Engineer: The binder covers a patch of a thioesterase made up of a strand, a helix and nearby loops.

The target's sequence is: MQTYKLPKDHNFQFTVNKKQVNKNKTLKTSILYHKIEATVTSSLNLHQPASSISFKSIEFDFIKNAFLNDKLIIHNYIKKLSDSEVILHITVSKKAEKERNIICKAVFGYNFLNGS

The starting minibinder, 81 residues long, is: MSELEKEIQELAKTDFEKLKGLKEVWIANIYLIKFGSYFETVAPSKEEAIEFIKRAYALIDSHDADAGLKFKIYKVLLPNN

In silico complex, binder last:
Amino acid sequence: MQTYKLPKDHNFQFTVNKKQVNKNKTLKTSILYHKIEATVTSSLNLHQPASSISFKSIEFDFIKNAFLNDKLIIHNYIKKLSDSEVILHITVSKKAEKERNIICKAVFGYNFLNGS
Amino acid sequence: MSELEKEIQELAKTDFEKLKGLKEVWIANIYLIKFGSYFETVAPSKEEAIEFIKRAYALIDSHDADAGLKFKIYKVLLPNN
């Protein structure tokens, strides 16, 4: 059996709605984190399931606010550091014209454990 | 100190009784960009470290959503012997 890696350009998109903002019409940080975590889980589930996966670390860097009606793209990039360690780089950006408009970055670290 | 910072400081207090006898602990830290404030807690499990961050999010969302946030969670193995 061959193991697949996710494509580097694995995206999740959503539009910020009224239920997801605070009184300043900015996207709640809790909602943003939940969306990022769901993307990470989806990406990990597509990786070969022959190994146990053990959570190691999260780093999160909130850069700027997103607002009501903003269209956001959650982009993930999987980087294998070793046979037993992988990180997922997450970048969340506004879907804007030509300019990169990053609102946050996250790094999730995992260890693979051989379950055979 | 702002009300947000006071509440996060209280939330970050480490419960040392829960750490007794553990071979590993989880560090969770928060940096609030707007205030230049740093908070750190030591949690007995990954789940409690994540819960600290989630509760901090709720405080930020309700008090000062533009405060800006960096956080990190990681495991530390404790020396045994």

How do they meet?

Analyst: The binder's third strand pairs with the target's strand through backbone hydrogen bonds to Ile58, Phe60 and Phe62, while its second helix rests against target Thr29, Ser30 and Tyr33. All structures and binding outcomes here are computed, not measured.

Engineer: Does I73N disrupt the binder's association with the target?

Analyst: Yes, association is predicted to weaken. Ile73, in the binder's third strand, makes a backbone hydrogen bond with target Ile58, and the mutant has no reliable placement. Asparagine has the same backbone groups, so its polar side chain is the likely problem.

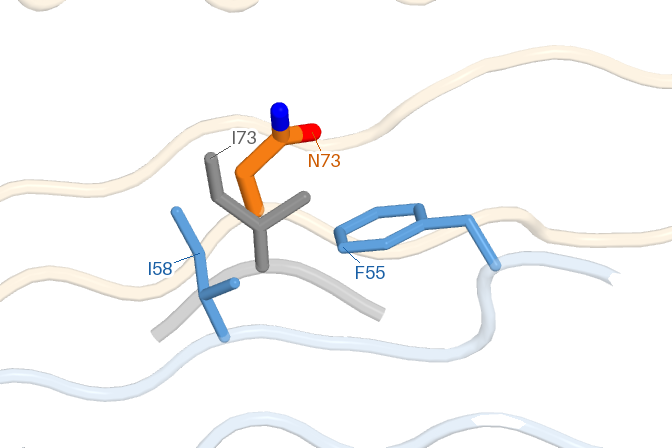
I73N is shown with the old side chain in gray, the new one in orange, and target Phe55 and Ile58 in blue. Here and below, any dashes link polar atoms that lie close in one sampled model; the text follows the consensus of the predictions, so the two can differ.

Engineer: How would you describe the impact of D61N on binding?

Analyst: Negative, by prediction. From the second helix, binder Asp61 lies against target Lys28 and hydrogen-bonds to Ser30 and the backbone of Thr29 and Ser30. The mutant's position is uncertain. A negative charge suits the start of a helix, which may explain why neutral asparagine falls short.

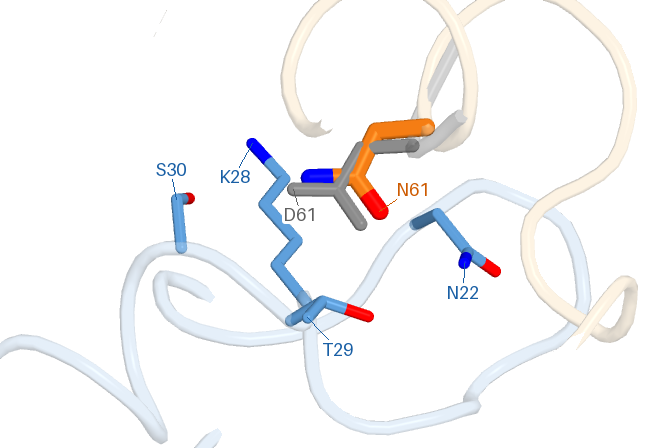
D61N is overlaid on the earlier pose, beside target Lys28, Thr29 and Ser30.

Engineer: Gain, loss or no change from K70E?

Analyst: A large predicted loss. Lys70, on the binder's third strand, touches target Asp61. Glutamate yields no convincing complex, plausibly because it brings two negative charges together.

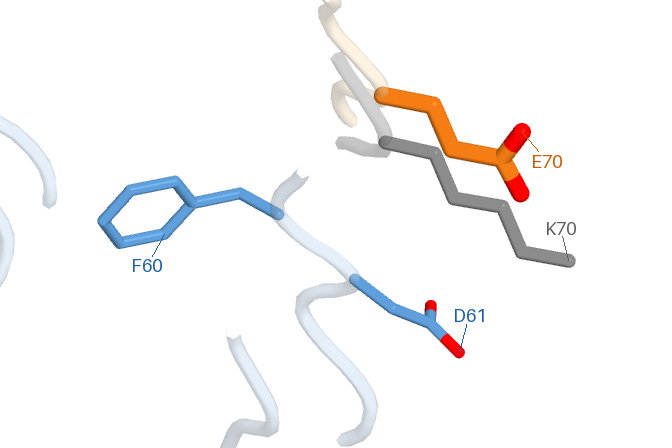
K70E appears with target Phe60 and Asp61.

Engineer: How does G68I compare with the best design so far?

Analyst: It is expected to far outperform it, and is carried forward. Gly68, in a binder loop, only grazes target Phe62, whereas isoleucine nestles against target Ile63 and Lys64. It probably buries nonpolar surface that glycine cannot reach.

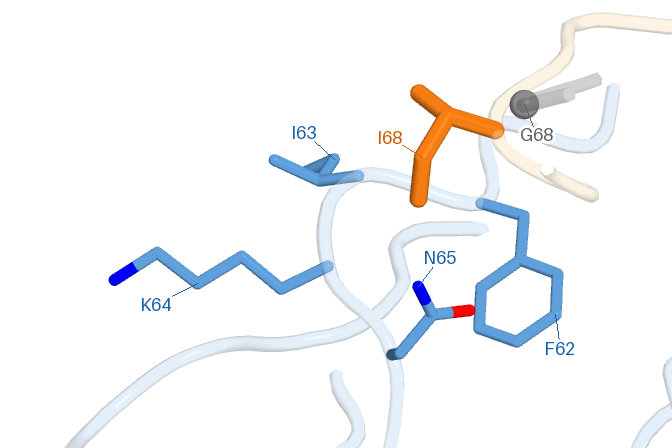
G68I is shown beside target Phe62, Ile63, Lys64 and Asn65.

Engineer: Does W26H disrupt association?

Analyst: No, modelled association improves, so His26 joins Ile68 in the best design so far. Either ring, projecting from the binder's first strand, contacts target Phe55, but the mutant adds a hydrogen bond from binder Lys75 to that residue's backbone. The smaller ring may let this end of the interface settle.

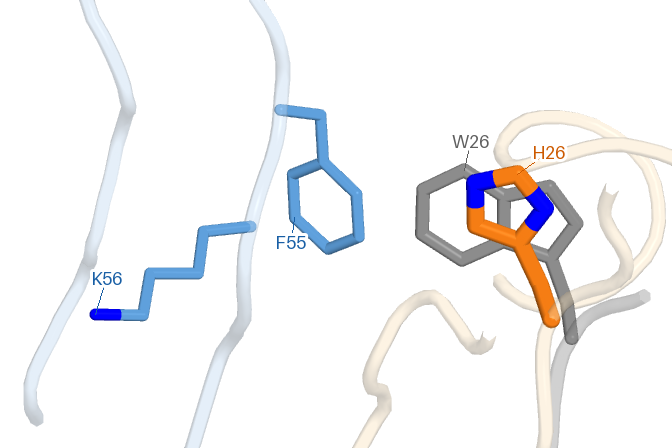
W26H appears next to target Phe55 and Lys56.

Engineer: What impact does I73K have on binding?

Analyst: A strongly negative one in the prediction. Binder Ile73 now touches target Phe55 as well as pairing with Ile58, and with lysine no dependable pose emerges. Together with asparagine, this suggests that the site needs a nonpolar side chain.

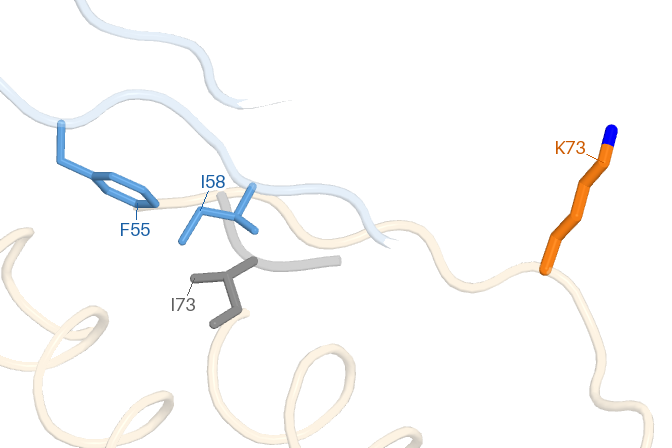
I73K is superimposed on the earlier pose, with target Phe55 and Ile58.

Engineer: Is A67L a gain, a loss or neither?

Analyst: A large computed loss. Ala67, in the binder's loop, only brushes target Thr29 and Phe62, and the leucine mutant cannot be placed with confidence. There may be little room here despite the light contact.

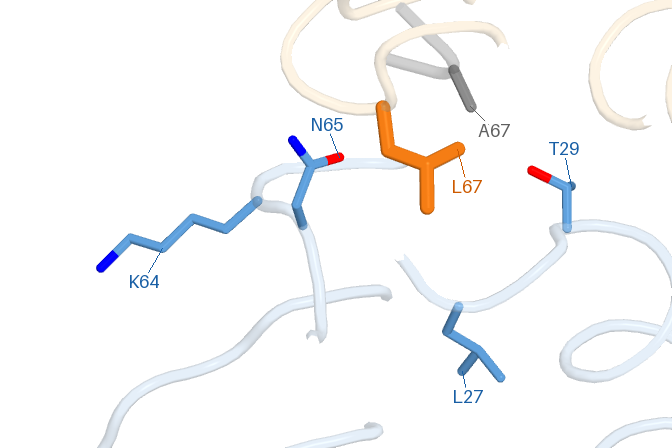
A67L is drawn among target Leu27, Thr29, Lys64 and Asn65.

Engineer: Evaluate F71M against the best design so far.

Analyst: It is predicted to fall far behind. Binder Phe71, in the third strand, sits among target Tyr33, Ile58, Phe60 and Phe62 and pairs with the Phe60 backbone. Methionine leaves the binding mode unresolved. Although hydrophobic, it presumably cannot fill this aromatic cluster as a flat, rigid ring does.

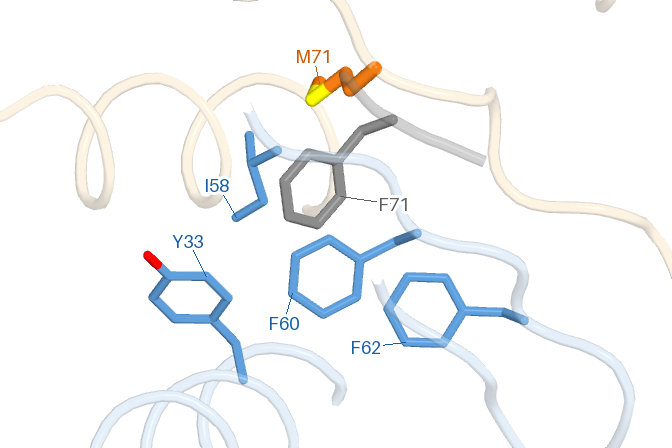
F71M is shown with target Tyr33, Ile58, Phe60 and Phe62.

Engineer: Does A67W interfere with association?

Analyst: Yes, severely, according to the prediction. Alanine's faint contacts with target Thr29 and Phe62 give way to an equally marginal one with Asn65. Tryptophan adds almost no packing and, like leucine, seems too bulky for this loop position.

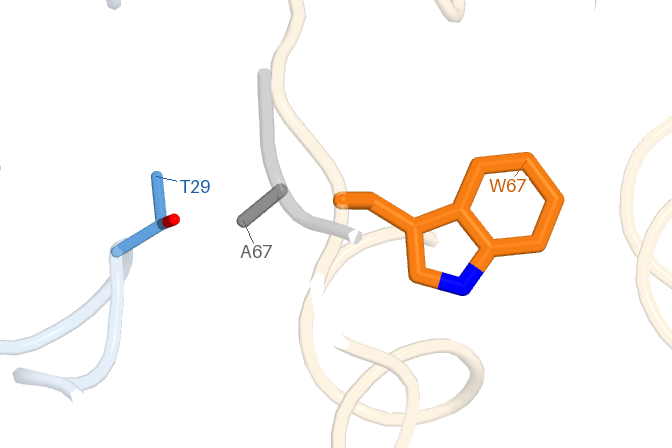
A67W appears with target Thr29.

Engineer: How would you describe the effect of D61R?

Analyst: Strongly negative, as modelled. Binder Asp61 rests against target Lys28, whereas arginine hydrogen-bonds to target Asn65. The pose shifts, and binder Leu69 loses its packing against target Phe62. As with asparagine, giving up the negative charge appears costly.

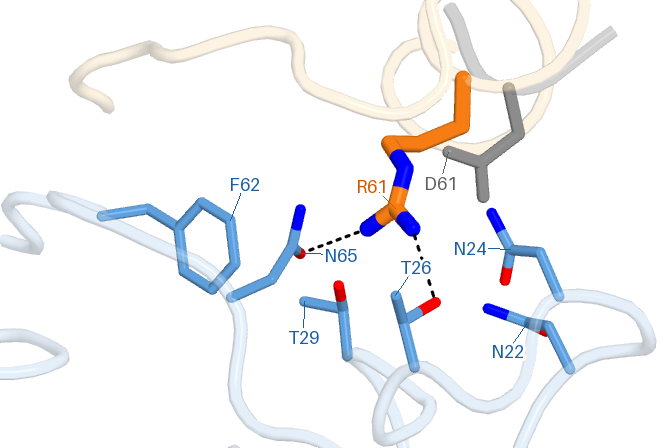
D61R is shown with the old binder laid onto the new pose, near target Thr29, Phe62 and Asn65.

Engineer: Gain, loss or no change from K75A?

Analyst: A large loss is predicted. Lys75, in the binder's third strand, pairs with the backbone of target Lys56 while its side chain hydrogen-bonds to the Phe55 backbone. The mutant has no trustworthy pose. Alanine cannot supply that side-chain bond, which probably secures this end of the strand.

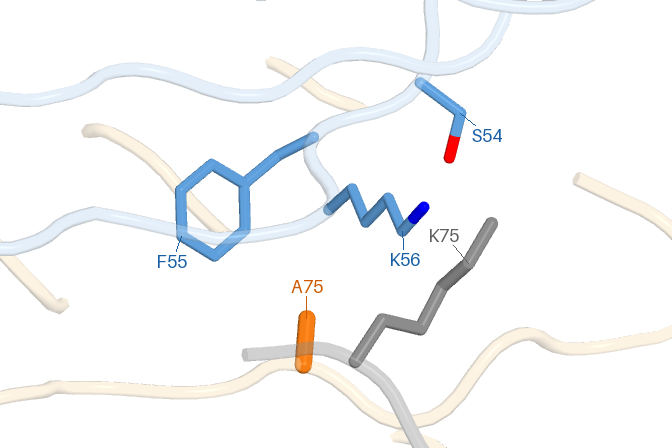
K75A is drawn beside target Ser54, Phe55 and Lys56.

Engineer: How does I68G measure up to the best design so far?

Analyst: It is expected to underperform. Restoring glycine to the binder's loop gives a backbone hydrogen bond with target Phe62 but removes the packing against Ile63 and Lys64. Binder Lys75 also loses its bond to target Phe55. The new bond apparently cannot make up the difference.

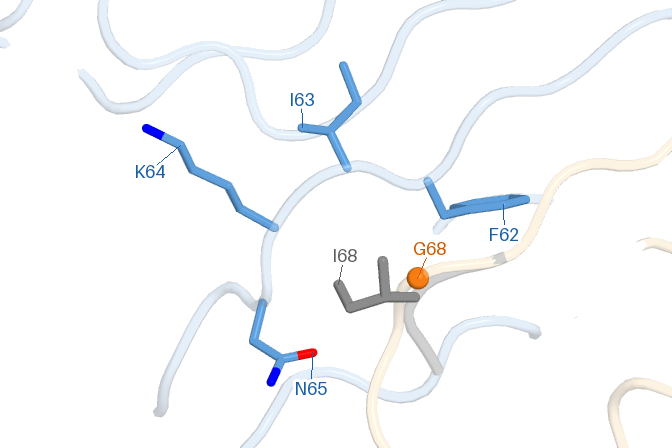
I68G appears alongside target Phe62, Ile63, Lys64 and Asn65.

Engineer: Does F71L disrupt association?

Analyst: Yes, predicted association suffers greatly. The binder gives up the ring that contacts target Tyr33, Ile58, Phe60 and Phe62, and no clear arrangement emerges. Leucine and methionine together suggest that hydrophobicity is insufficient here without phenylalanine's size and shape.

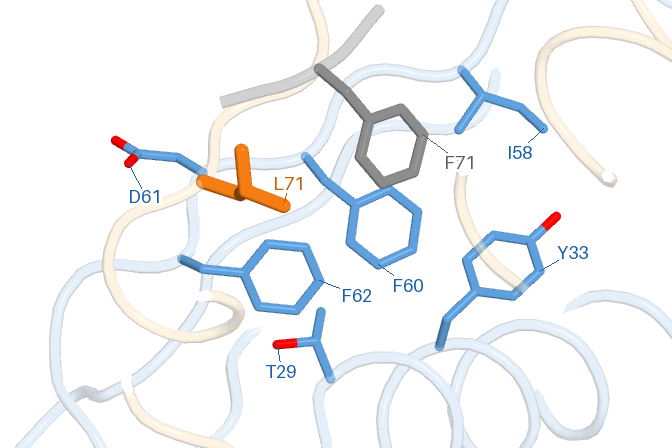
F71L is overlaid on the earlier pose, among target Tyr33, Ile58, Phe60 and Phe62.

Engineer: What is the impact of D66G on binding?

Analyst: Negligible, by prediction, so aspartate stays. Asp66, in the binder's loop, skims target Asn65, and glycine makes only glancing contact with target Asn22, Thr26 and Asn65. Neither seems to contribute much.

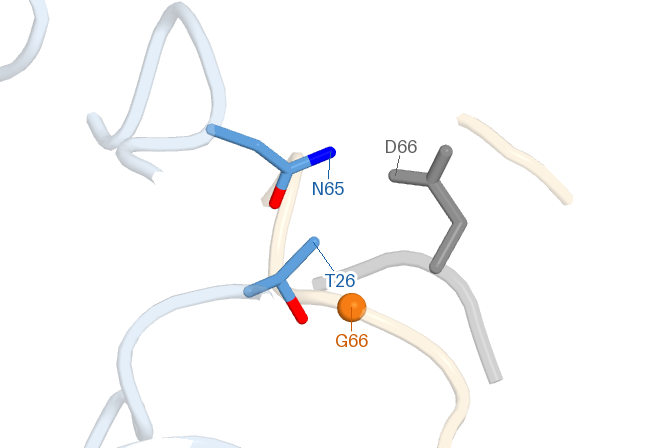
D66G is shown near target Thr26 and Asn65.

Engineer: Does K70R bring a gain, a loss or no change?

Analyst: Essentially no computed change, and lysine is retained. Arginine keeps the strand's contact with target Asp61 and adds a salt bridge to it. The contacts do not explain why that brings no benefit, though either positive residue should suit an acidic neighbor.

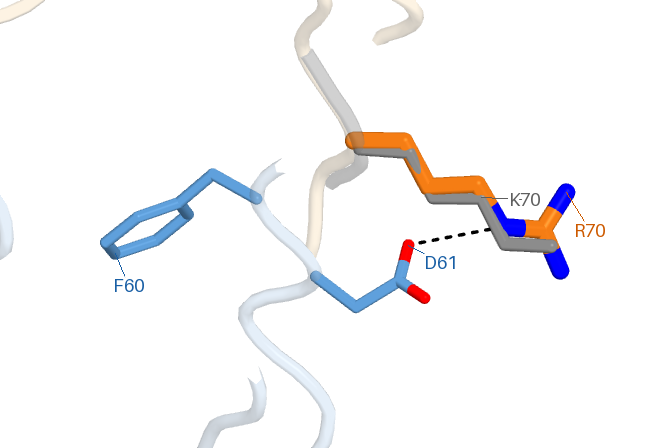
K70R appears beside target Phe60 and Asp61.

Engineer: Evaluate Y57L against the best design so far.

Analyst: It is predicted to outperform it, and the replacement is kept. Tyr57, on the binder's second helix, contacts target Thr29, Ser30 and Phe62, while leucine contacts Thr29, Ser30 and Tyr33. Binder Ile50 now reaches target Ile58, and binder Lys54 lies against target Tyr33 and forms a salt bridge with Glu37. The smaller side chain may let the helix seat more closely.

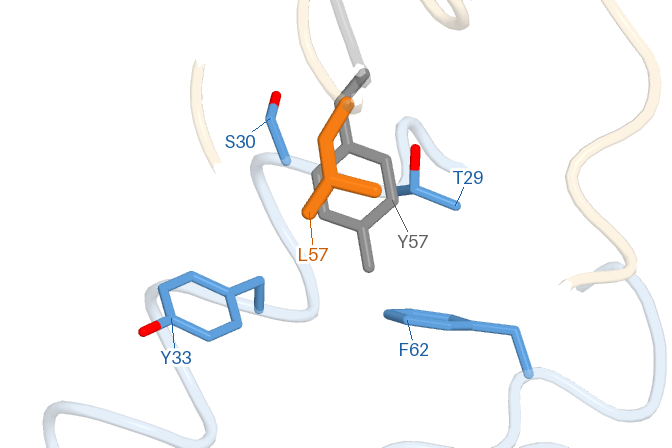
Y57L is drawn with target Thr29, Ser30, Tyr33 and Phe62.

Engineer: Which design ranks highest overall?

Analyst: The one combining G68I, W26H and Y57L, with predicted binding far better than the start's and a confidently modelled interface.

Its sequence is: MSELEKEIQELAKTDFEKLKGLKEVHIANIYLIKFGSYFETVAPSKEEAIEFIKRALALIDSHDADAILKFKIYKVLLPNN

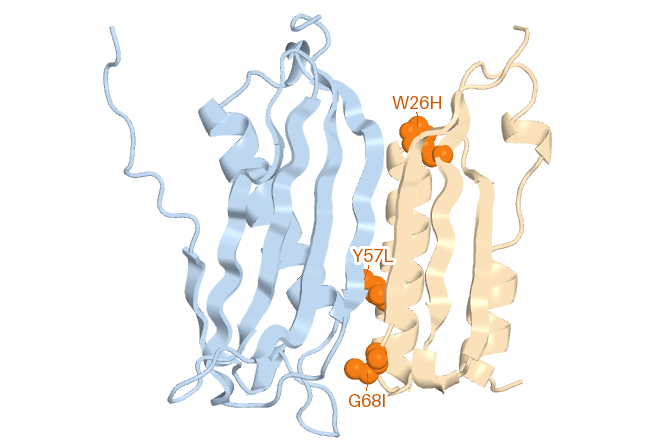
The whole final complex shows the target in pale blue and the binder in pale orange, with side chains changed from the start as orange spheres.

Engineer: What does this target want from a binder?

Analyst: The predictions favor a strand that pairs with the target's backbone from Lys56 to Phe62. Along that binder strand, they favor Phe71 in the aromatic cluster, nonpolar Ile73 against target Phe55 and Ile58, Lys75 bonding to the target's backbone, and lysine or arginine at position 70 opposite target Asp61.

Elsewhere on the binder, they favor hydrophobic Ile68 in the loop, acidic Asp61 at the start of the target's helix, and His26 and Leu57 over the larger tryptophan and tyrosine. They disfavor bulk at position 67, glycine at 68, negative charge at 70, nonaromatic side chains at 71, polar ones at 73, and loss of the aspartate at 61 or the lysine at 75.